The starting design was a nanobody (VHH) of 117 residues, modelled against a manganese transport regulator from Aerococcaceae.

Target sequence, possibly a single domain of the protein: MKKSQSQEDYLKFIHEAGHGQYVSNKEIATGLNVAPPSVSEMITKLAQEGLVAYKPYSGAMLTPQGQKLAIELVRKHEIWEYFLEHKLGYTKTEVHELAELLEHATSTDLANRLAAYIQYPEG

Starting nanobody: QLQLVESGGGLVQAGGSLRLSCTASGSSVRMGWFRQGPGKEREFVASIRVGSGTTYYVDSVKGRFTISRDNAKNTLYLQMNSLKSEDTAVYYCAAESYDGNTLYDHWGKGTRVTVSS

Computed backbone of the complex, before any changes:
Amino acid sequence: MKKSQSQEDYLKFIHEAGHGQYVSNKEIATGLNVAPPSVSEMITKLAQEGLVAYKPYSGAMLTPQGQKLAIELVRKHEIWEYFLEHKLGYTKTEVHELAELLEHATSTDLANRLAAYIQYPEG
Amino acid sequence: QLQLVESGGGLVQAGGSLRLSCTASGSSVRMGWFRQGPGKEREFVASIRVGSGTTYYVDSVKGRFTISRDNAKNTLYLQMNSLKSEDTAVYYCAAESYDGNTLYDHWGKGTRVTVSS
């Protein structure tokens, strides 16, 4: 199932900020620069889709399915950063913003083909 | 299977420094350090994303601890400066695999850090 860019941004952020713990709605709102009612609405939708577990007063944590999607986004982002820096010569400061845009447009199949073509180091 | 081996723990005086190392046997999305003090639950200390190098720290160690990784050696480091007695804990290296269903699905056995006054 294809997820919207906004849903993907939430999953990726919750993965990045959640170190074995729930991520509070306040942390999500601040980290994504969105209004708290928008966070509550999106978390409800993600929970209904089985991608996060919500706990009142604690916030959201990824389910196994949510974790899988978040890790796929992280991998897409990292492949694009490597390509932009090591093959196209962009600086480390330039690649992050470009990769953030490209990851949302990249299927898993495209990412795998790109990784193979550029000989992306998987470690 | 991803395996993690920590080293570098020991006894150090308050205000001193110590460097922890963790050698990994496989690839991961991110690696991190957690610690468990006497009578406390395990807590997050710091993490680093393997690809981008982006780091995160718990507030209590910001400015004192630095996490880093040597990609060629597949080795994670934690530089701990200005140590305090409350930093006394068993420090665990942890990694998050690409095929895991949970956060930080692989753990080392830990290395003990004791900070004396």

All structures and effects on binding described here were computed, and none was measured. Residues are numbered sequentially along each chain, without an antibody numbering scheme.

The nanobody lay across target helices and an adjoining loop. Binder Arg30, Arg49 and Glu96 made polar contacts around target His15 and Glu16, while binder Phe44, Tyr56 and Tyr104 gathered around His19 in the loop. Along the helical surface, binder Asn101 met Pro64, Val29 met Ile71 and Tyr98 met Arg75. Each variant was built on the incumbent, the best design up to that point.

## Variant 1: L103P

Binder Leu103 rested against target Gly20 and Gln67. Changing it to proline greatly improved predicted binding, and the mutation was carried forward. Pro103 kept the same partners, and binder Ser52 gained a hydrogen bond to target Glu78. Because proline restricts the backbone, it may have held the binding loop in a shape suited to this surface.

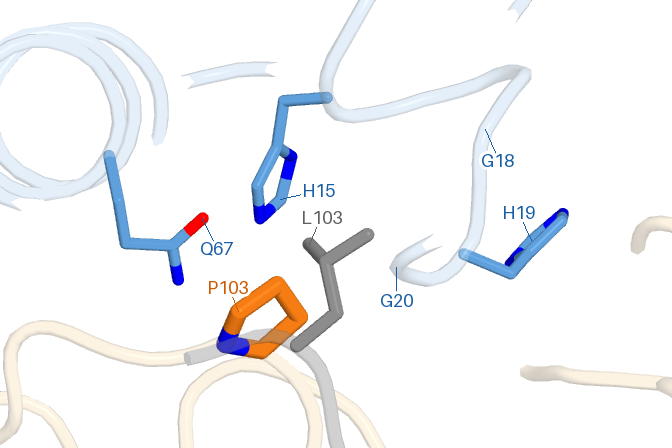
L103P near target His15, His19, Gly20 and Gln67, with the old side chain in gray, the new one in orange and target residues in blue. Here and below, any dashes link polar atoms that lie close in one sampled model; the discussion ignores those that don't recur across predictions.

## Variant 2: Y98F and Y104I

Binder Tyr98 lay against target Arg75, and Tyr104 both contacted and hydrogen-bonded to target His19. Together, the mutations were predicted to diminish binding sharply. The variant could not be placed reliably, so its contacts were unknown. Losing the hydroxyl groups or the ring at position 104 might have been responsible.

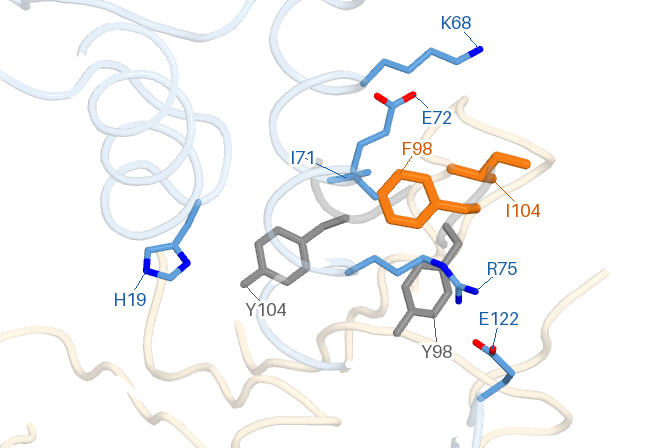
Y98F and Y104I laid onto the incumbent's pose, near target His19, Ile71 and Arg75.

## Variant 3: E96D and T102N

Binder Glu96 hydrogen-bonded to target His15 and Gln67 and touched Ile71, whereas Thr102 only grazed Gln67. Predicted binding was reduced. Asp96 and Asn102 made only faint contacts, and target His19 lost its hydrogen bond from binder Tyr104 and its packing with Tyr56. Aspartate may have been too short to reach glutamate's partners, although T102N could also have contributed.

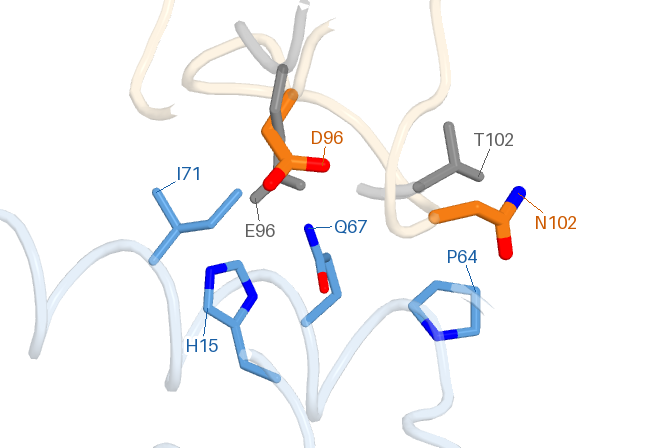
E96D and T102N with target His15, Pro64, Gln67 and Ile71.

## Variant 4: R30E

Binder Arg30 hydrogen-bonded to the backbone and side chain of target His15, and also to His19. Reversing its charge greatly reduced predicted binding and left no dependable pose. Glutamate is shorter and cannot replace arginine as a hydrogen-bond donor, and it may also have been repelled by target Glu16.

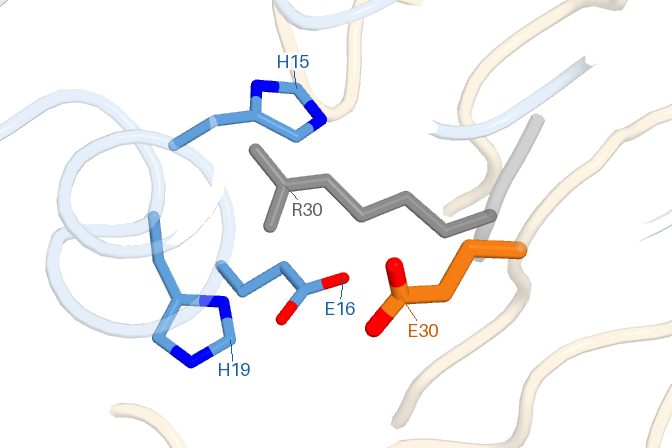
R30E beside target His15, Glu16 and His19.

## Variant 5: V29F and Y56N

Binder Val29 touched target Ile71 and Val74, while Tyr56 hydrogen-bonded to Glu16 and leaned on His19. The pair was predicted to boost binding, and both mutations joined L103P in the incumbent.

Phe29 kept valine's partners and also reached target His15. Asn56 only brushed His19, which binder Phe34 now contacted. Binder Ser52 traded a backbone hydrogen bond to target Glu78 for packing, Arg49 lost its salt bridge to Glu16, and Tyr98 eased away from Arg75. Fuller coverage of the hydrophobic patch plausibly outweighed these losses, but neither mutation was tested alone.

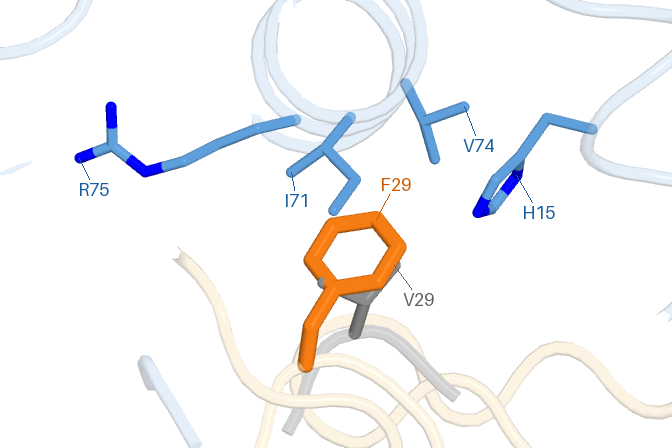
V29F among target His15, Ile71, Val74 and Arg75.

## Variant 6: R49Y and Y104N

Binder Arg49 formed a salt bridge with target Glu78, and Tyr104 held His19. With both replaced, predicted binding was much reduced, and no reliable placement emerged. Tyrosine lacks the charge for a salt bridge and asparagine lacks a ring to set against histidine, so either change could have been costly.

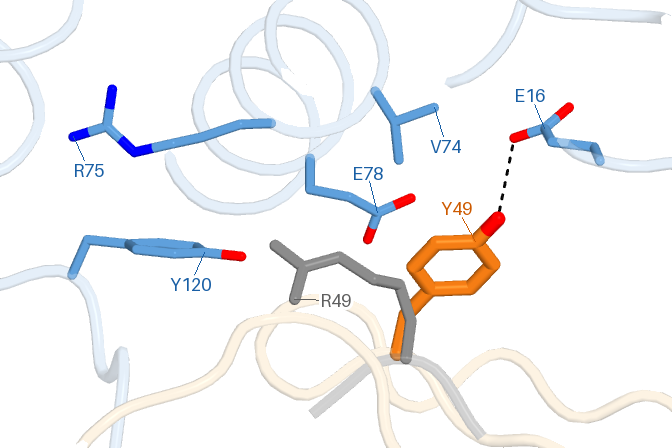
R49Y near target Glu16, Val74, Arg75 and Glu78.

## Variant 7: S47T and P103F

Binder Ser47 sat at the edge of target His19, and Pro103 lay against Gly20 and Gln67. This variant showed a large reduction in predicted binding. Thr47 now pressed on His19, and Phe103 spread onto target His15, His19 and Leu62 while adding a backbone hydrogen bond to Gln67. However, binder Glu96 lost its bond to Gln67, Phe34 left His19 and Asn101 left Pro64. The added bulk may have displaced useful neighbours, or the loop may have needed proline's rigidity.

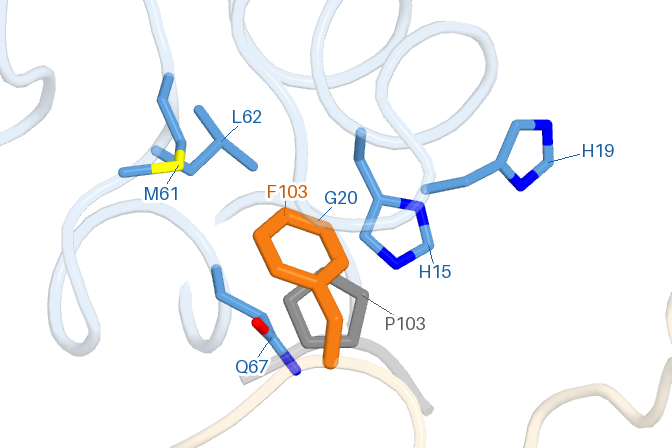
P103F with target His15, His19, Gly20, Leu62 and Gln67.

## Variant 8: Y98F and G100R

Binder Tyr98 lightly touched target Ile71, Arg75 and Glu122, and Gly100 skimmed Gln67 and Lys68. The mutations were predicted to diminish binding greatly. Phe98 settled against Arg75, Arg100 scarcely reached Ile71, and binder Phe34 lost contact with target His19. These modest shifts did not explain so large a drop. The loop may have needed glycine's flexibility, though the missing tyrosine hydroxyl was also a candidate.

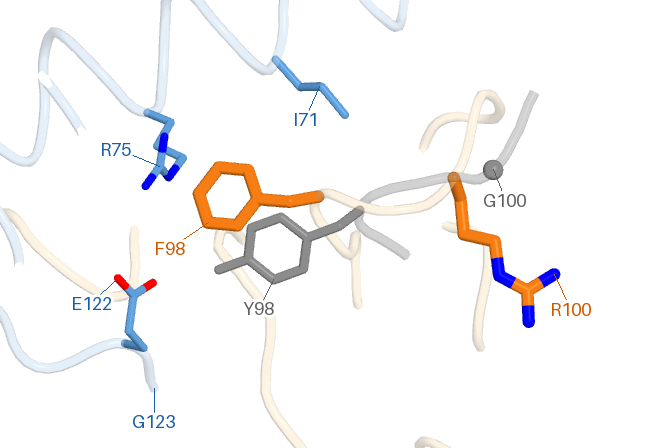
Y98F and G100R near target Ile71, Arg75, Glu122 and Gly123.

## Variant 9: Y104K

Binder Tyr104, which lay against target His19 and hydrogen-bonded to it, was changed on its own. Predicted binding was sharply reduced, and the pose became uncertain. A flexible, charged lysine apparently could not stand in for the ring and hydroxyl. This suggested that losing Tyr104 might also have been enough to account for variants 2 and 6.

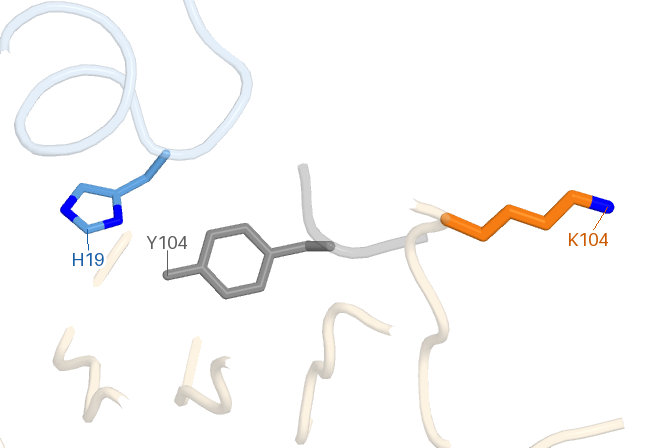
Y104K laid onto the incumbent's pose beside target His19.

## Variant 10: E96S and N101D

Binder Glu96 linked target His15 and Gln67 through hydrogen bonds, and Asn101 rested on Pro64. Replacing them greatly reduced predicted binding, with no trustworthy pose to inspect. As in variant 3, a shorter residue at position 96 probably could not span the gap, but the new charge at position 101 could not be ruled out as a cause.

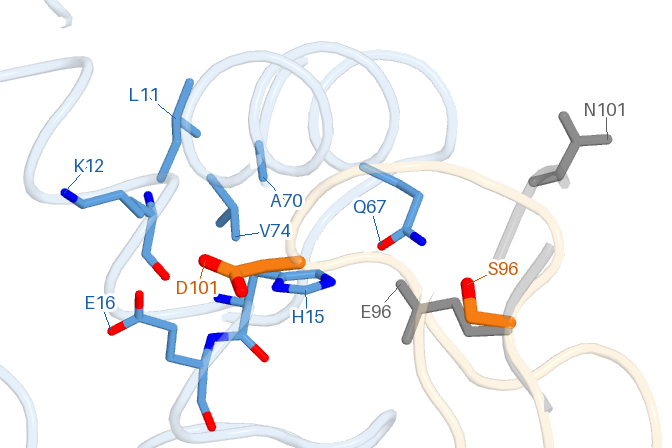
E96S and N101D laid onto the incumbent's pose, with target residues including Lys12, His15, Glu16 and Gln67.

## Variant 11: D99Q

Binder Asp99 made only a glancing contact with target Lys68. Glutamine left predicted binding essentially unchanged, and the incumbent stayed. Gln99 had no consistent partner. Elsewhere, gains such as a salt bridge from binder Arg49 to target Glu16 may have offset losses such as the hydrogen bond from binder Ser52 to Glu78.

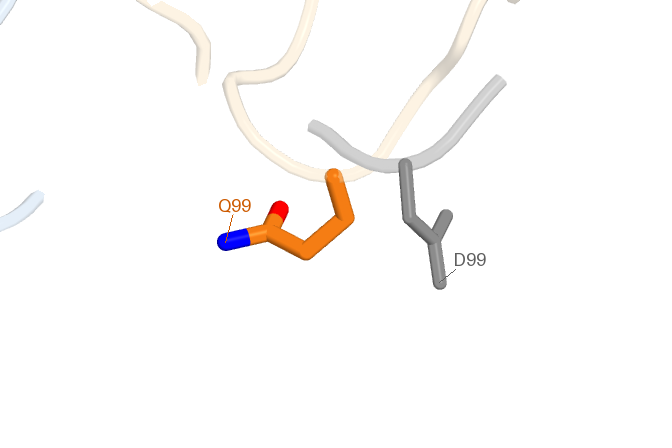
D99Q, with no target residue close enough to be drawn.

## Variant 12: R30K and Y104R

Binder Arg30 hydrogen-bonded to target His15, as Tyr104 did to His19. The double mutation was predicted to diminish binding severely, and the complex had no well-defined arrangement. Lysine keeps arginine's charge but lacks its broad hydrogen-bonding head. Since removing Tyr104 could have been sufficient, the cost of R30K remained unknown.

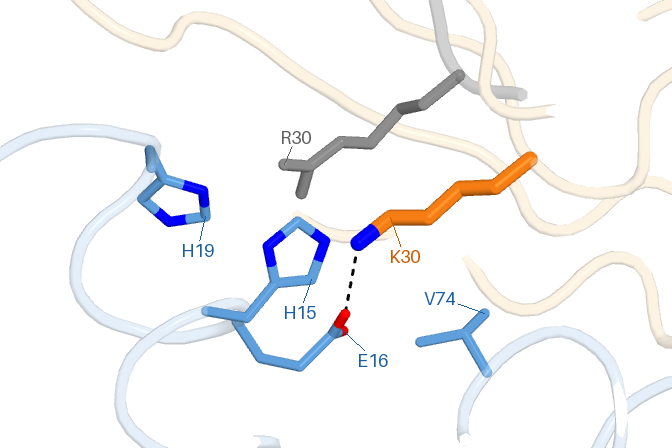
R30K near target His15, Glu16, His19 and Val74.

## Variant 13: N56L and Y104Q

Both binder residues faced target His19, Asn56 loosely and Tyr104 through packing and a hydrogen bond. Predicted binding was greatly reduced, and the new contacts could not be assigned. Glutamine can form hydrogen bonds, so the result hinted that tyrosine's ring or reach mattered too, although N56L complicated that reading.

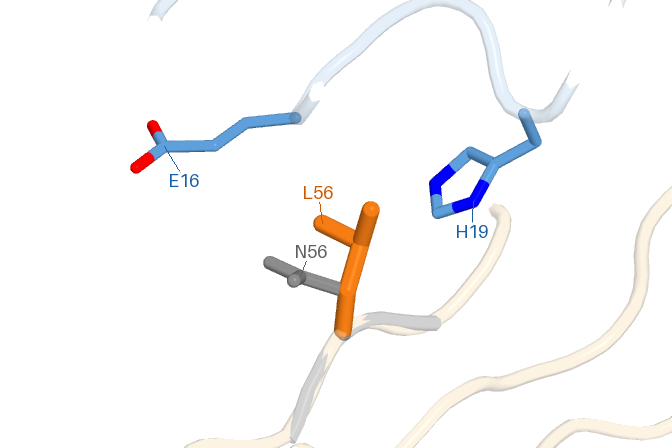
N56L laid onto the incumbent's pose near target Glu16 and His19.

## Variant 14: G51Q and D99Q

Binder Gly51 lay just within reach of target Tyr120, Pro121 and Glu122, and Asp99 grazed Lys68. Predicted binding was improved, and both mutations were carried forward.

Gln51 rested against Tyr120, while Gln99 remained marginal. Binder Ser27 gained contact with target Gly123, and Tyr98 with Ile71 and Arg75, though binder Arg30, Phe34 and Arg49 lost some packing. Because D99Q alone had been neutral in the same incumbent, the gain probably came from G51Q, which extended a side chain toward the target's C-terminal loop.

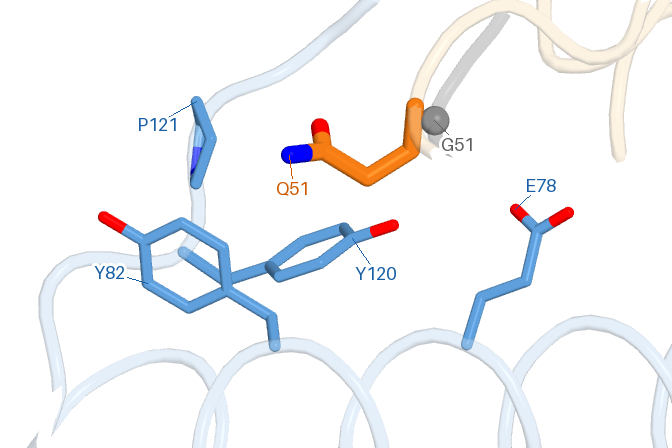
G51Q with the previous binder laid onto the new pose, near target Glu78, Tyr82, Tyr120 and Pro121.

## Variant 15: R30S

In the new incumbent, binder Arg30 hydrogen-bonded to target His15 and His19. Serine was predicted to diminish binding greatly. Ser30 made no lasting contact, binder Tyr98 lost its hold on target Ile71 and Glu78, and Asn101 left Pro64. New packing by binder Phe34 and Gln51 did not compensate. With a neutral replacement also so costly, the R30E result seemed to reflect the loss of arginine's interactions as well as any repulsion.

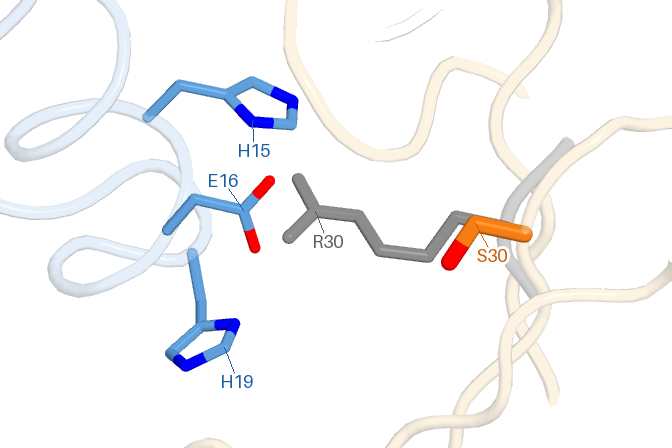
R30S beside target His15, Glu16 and His19.

## Variant 16: N101V

Binder Asn101 sat against target Pro64 and Lys68. Predicted binding was about the same with valine, which was not adopted. Val101 kept the Pro64 contact, binder Phe34 regained His19, and Tyr98 lost Ile71. Asparagine's amide appeared dispensable when a side chain of similar size still met the proline.

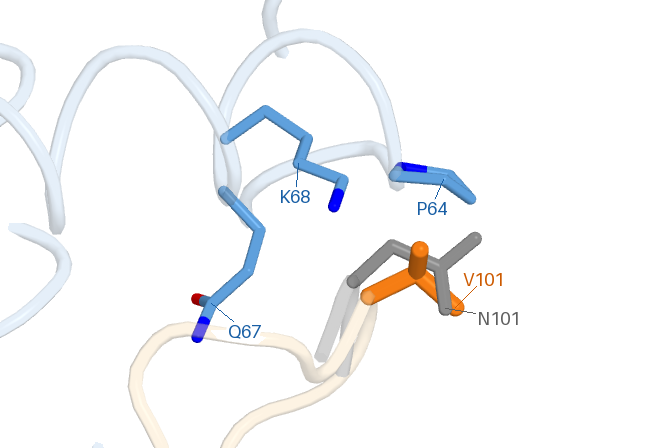
N101V near target Pro64, Gln67 and Lys68.

## Variant 17: N101R and Y104K

Binder Asn101 contacted target Pro64 and Lys68, while Tyr104 engaged His19. Making both positions basic sharply reduced predicted binding and gave no reliable pose. Y104K had done the same alone, so little could be inferred about arginine at position 101.

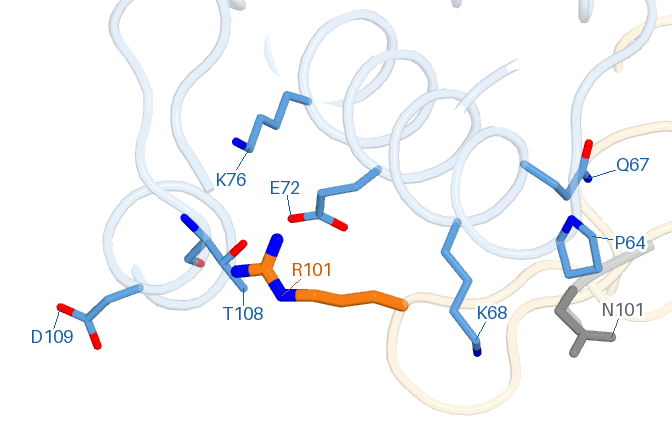
N101R laid onto the incumbent's pose, with target residues including Pro64, Gln67, Lys68 and Glu72.

## The final design

Variant 14 was the best design overall. It carried V29F, G51Q, Y56N, D99Q and L103P, its interface was modelled with confidence, and its predicted binding was greatly improved over the start.

Final nanobody: QLQLVESGGGLVQAGGSLRLSCTASGSSFRMGWFRQGPGKEREFVASIRVQSGTTNYVDSVKGRFTISRDNAKNTLYLQMNSLKSEDTAVYYCAAESYQGNTPYDHWGKGTRVTVSS

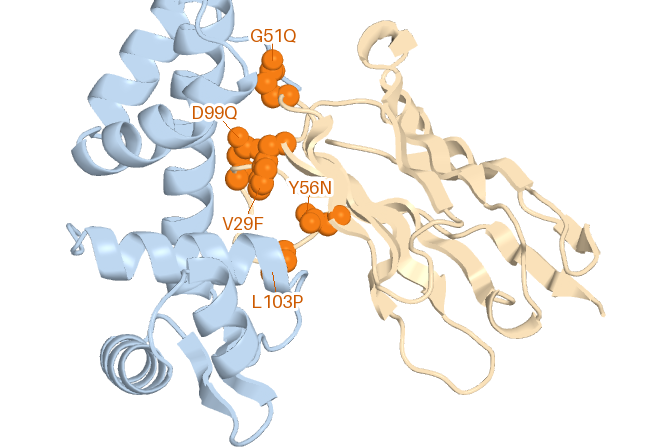
The whole final complex, with the target in pale blue, the binder in pale orange and the side chains that differ from the start as orange spheres.

## What the predictions favored

The predictions favored a binder anchored on target His15 and His19. Arginine at binder position 30 supplied reach and hydrogen bonds, and tyrosine at 104 supplied an aromatic ring and a hydrogen bond. Single mutations supported both choices, along with proline at 103 against target Gly20 and Gln67.

Paired mutations gave less direct support for glutamate at binder position 96 to span target His15 and Gln67, arginine at 49 to meet the acidic Glu16 and Glu78, and phenylalanine at 29 over Ile71 and Val74, accompanied by asparagine at 56. Glutamine at 51 appeared to extend the interface usefully to target Tyr120. Binder positions 99 and 101 tolerated glutamine and valine, respectively.

The predictions argued most clearly against replacing binder Arg30 or Tyr104, and more tentatively against shortening Glu96, removing the Tyr98 hydroxyl, or placing bulky residues at 100 or 103. Added contacts were favored where the hydrogen bonds around target His15, His19 and Gln67 stayed largely intact.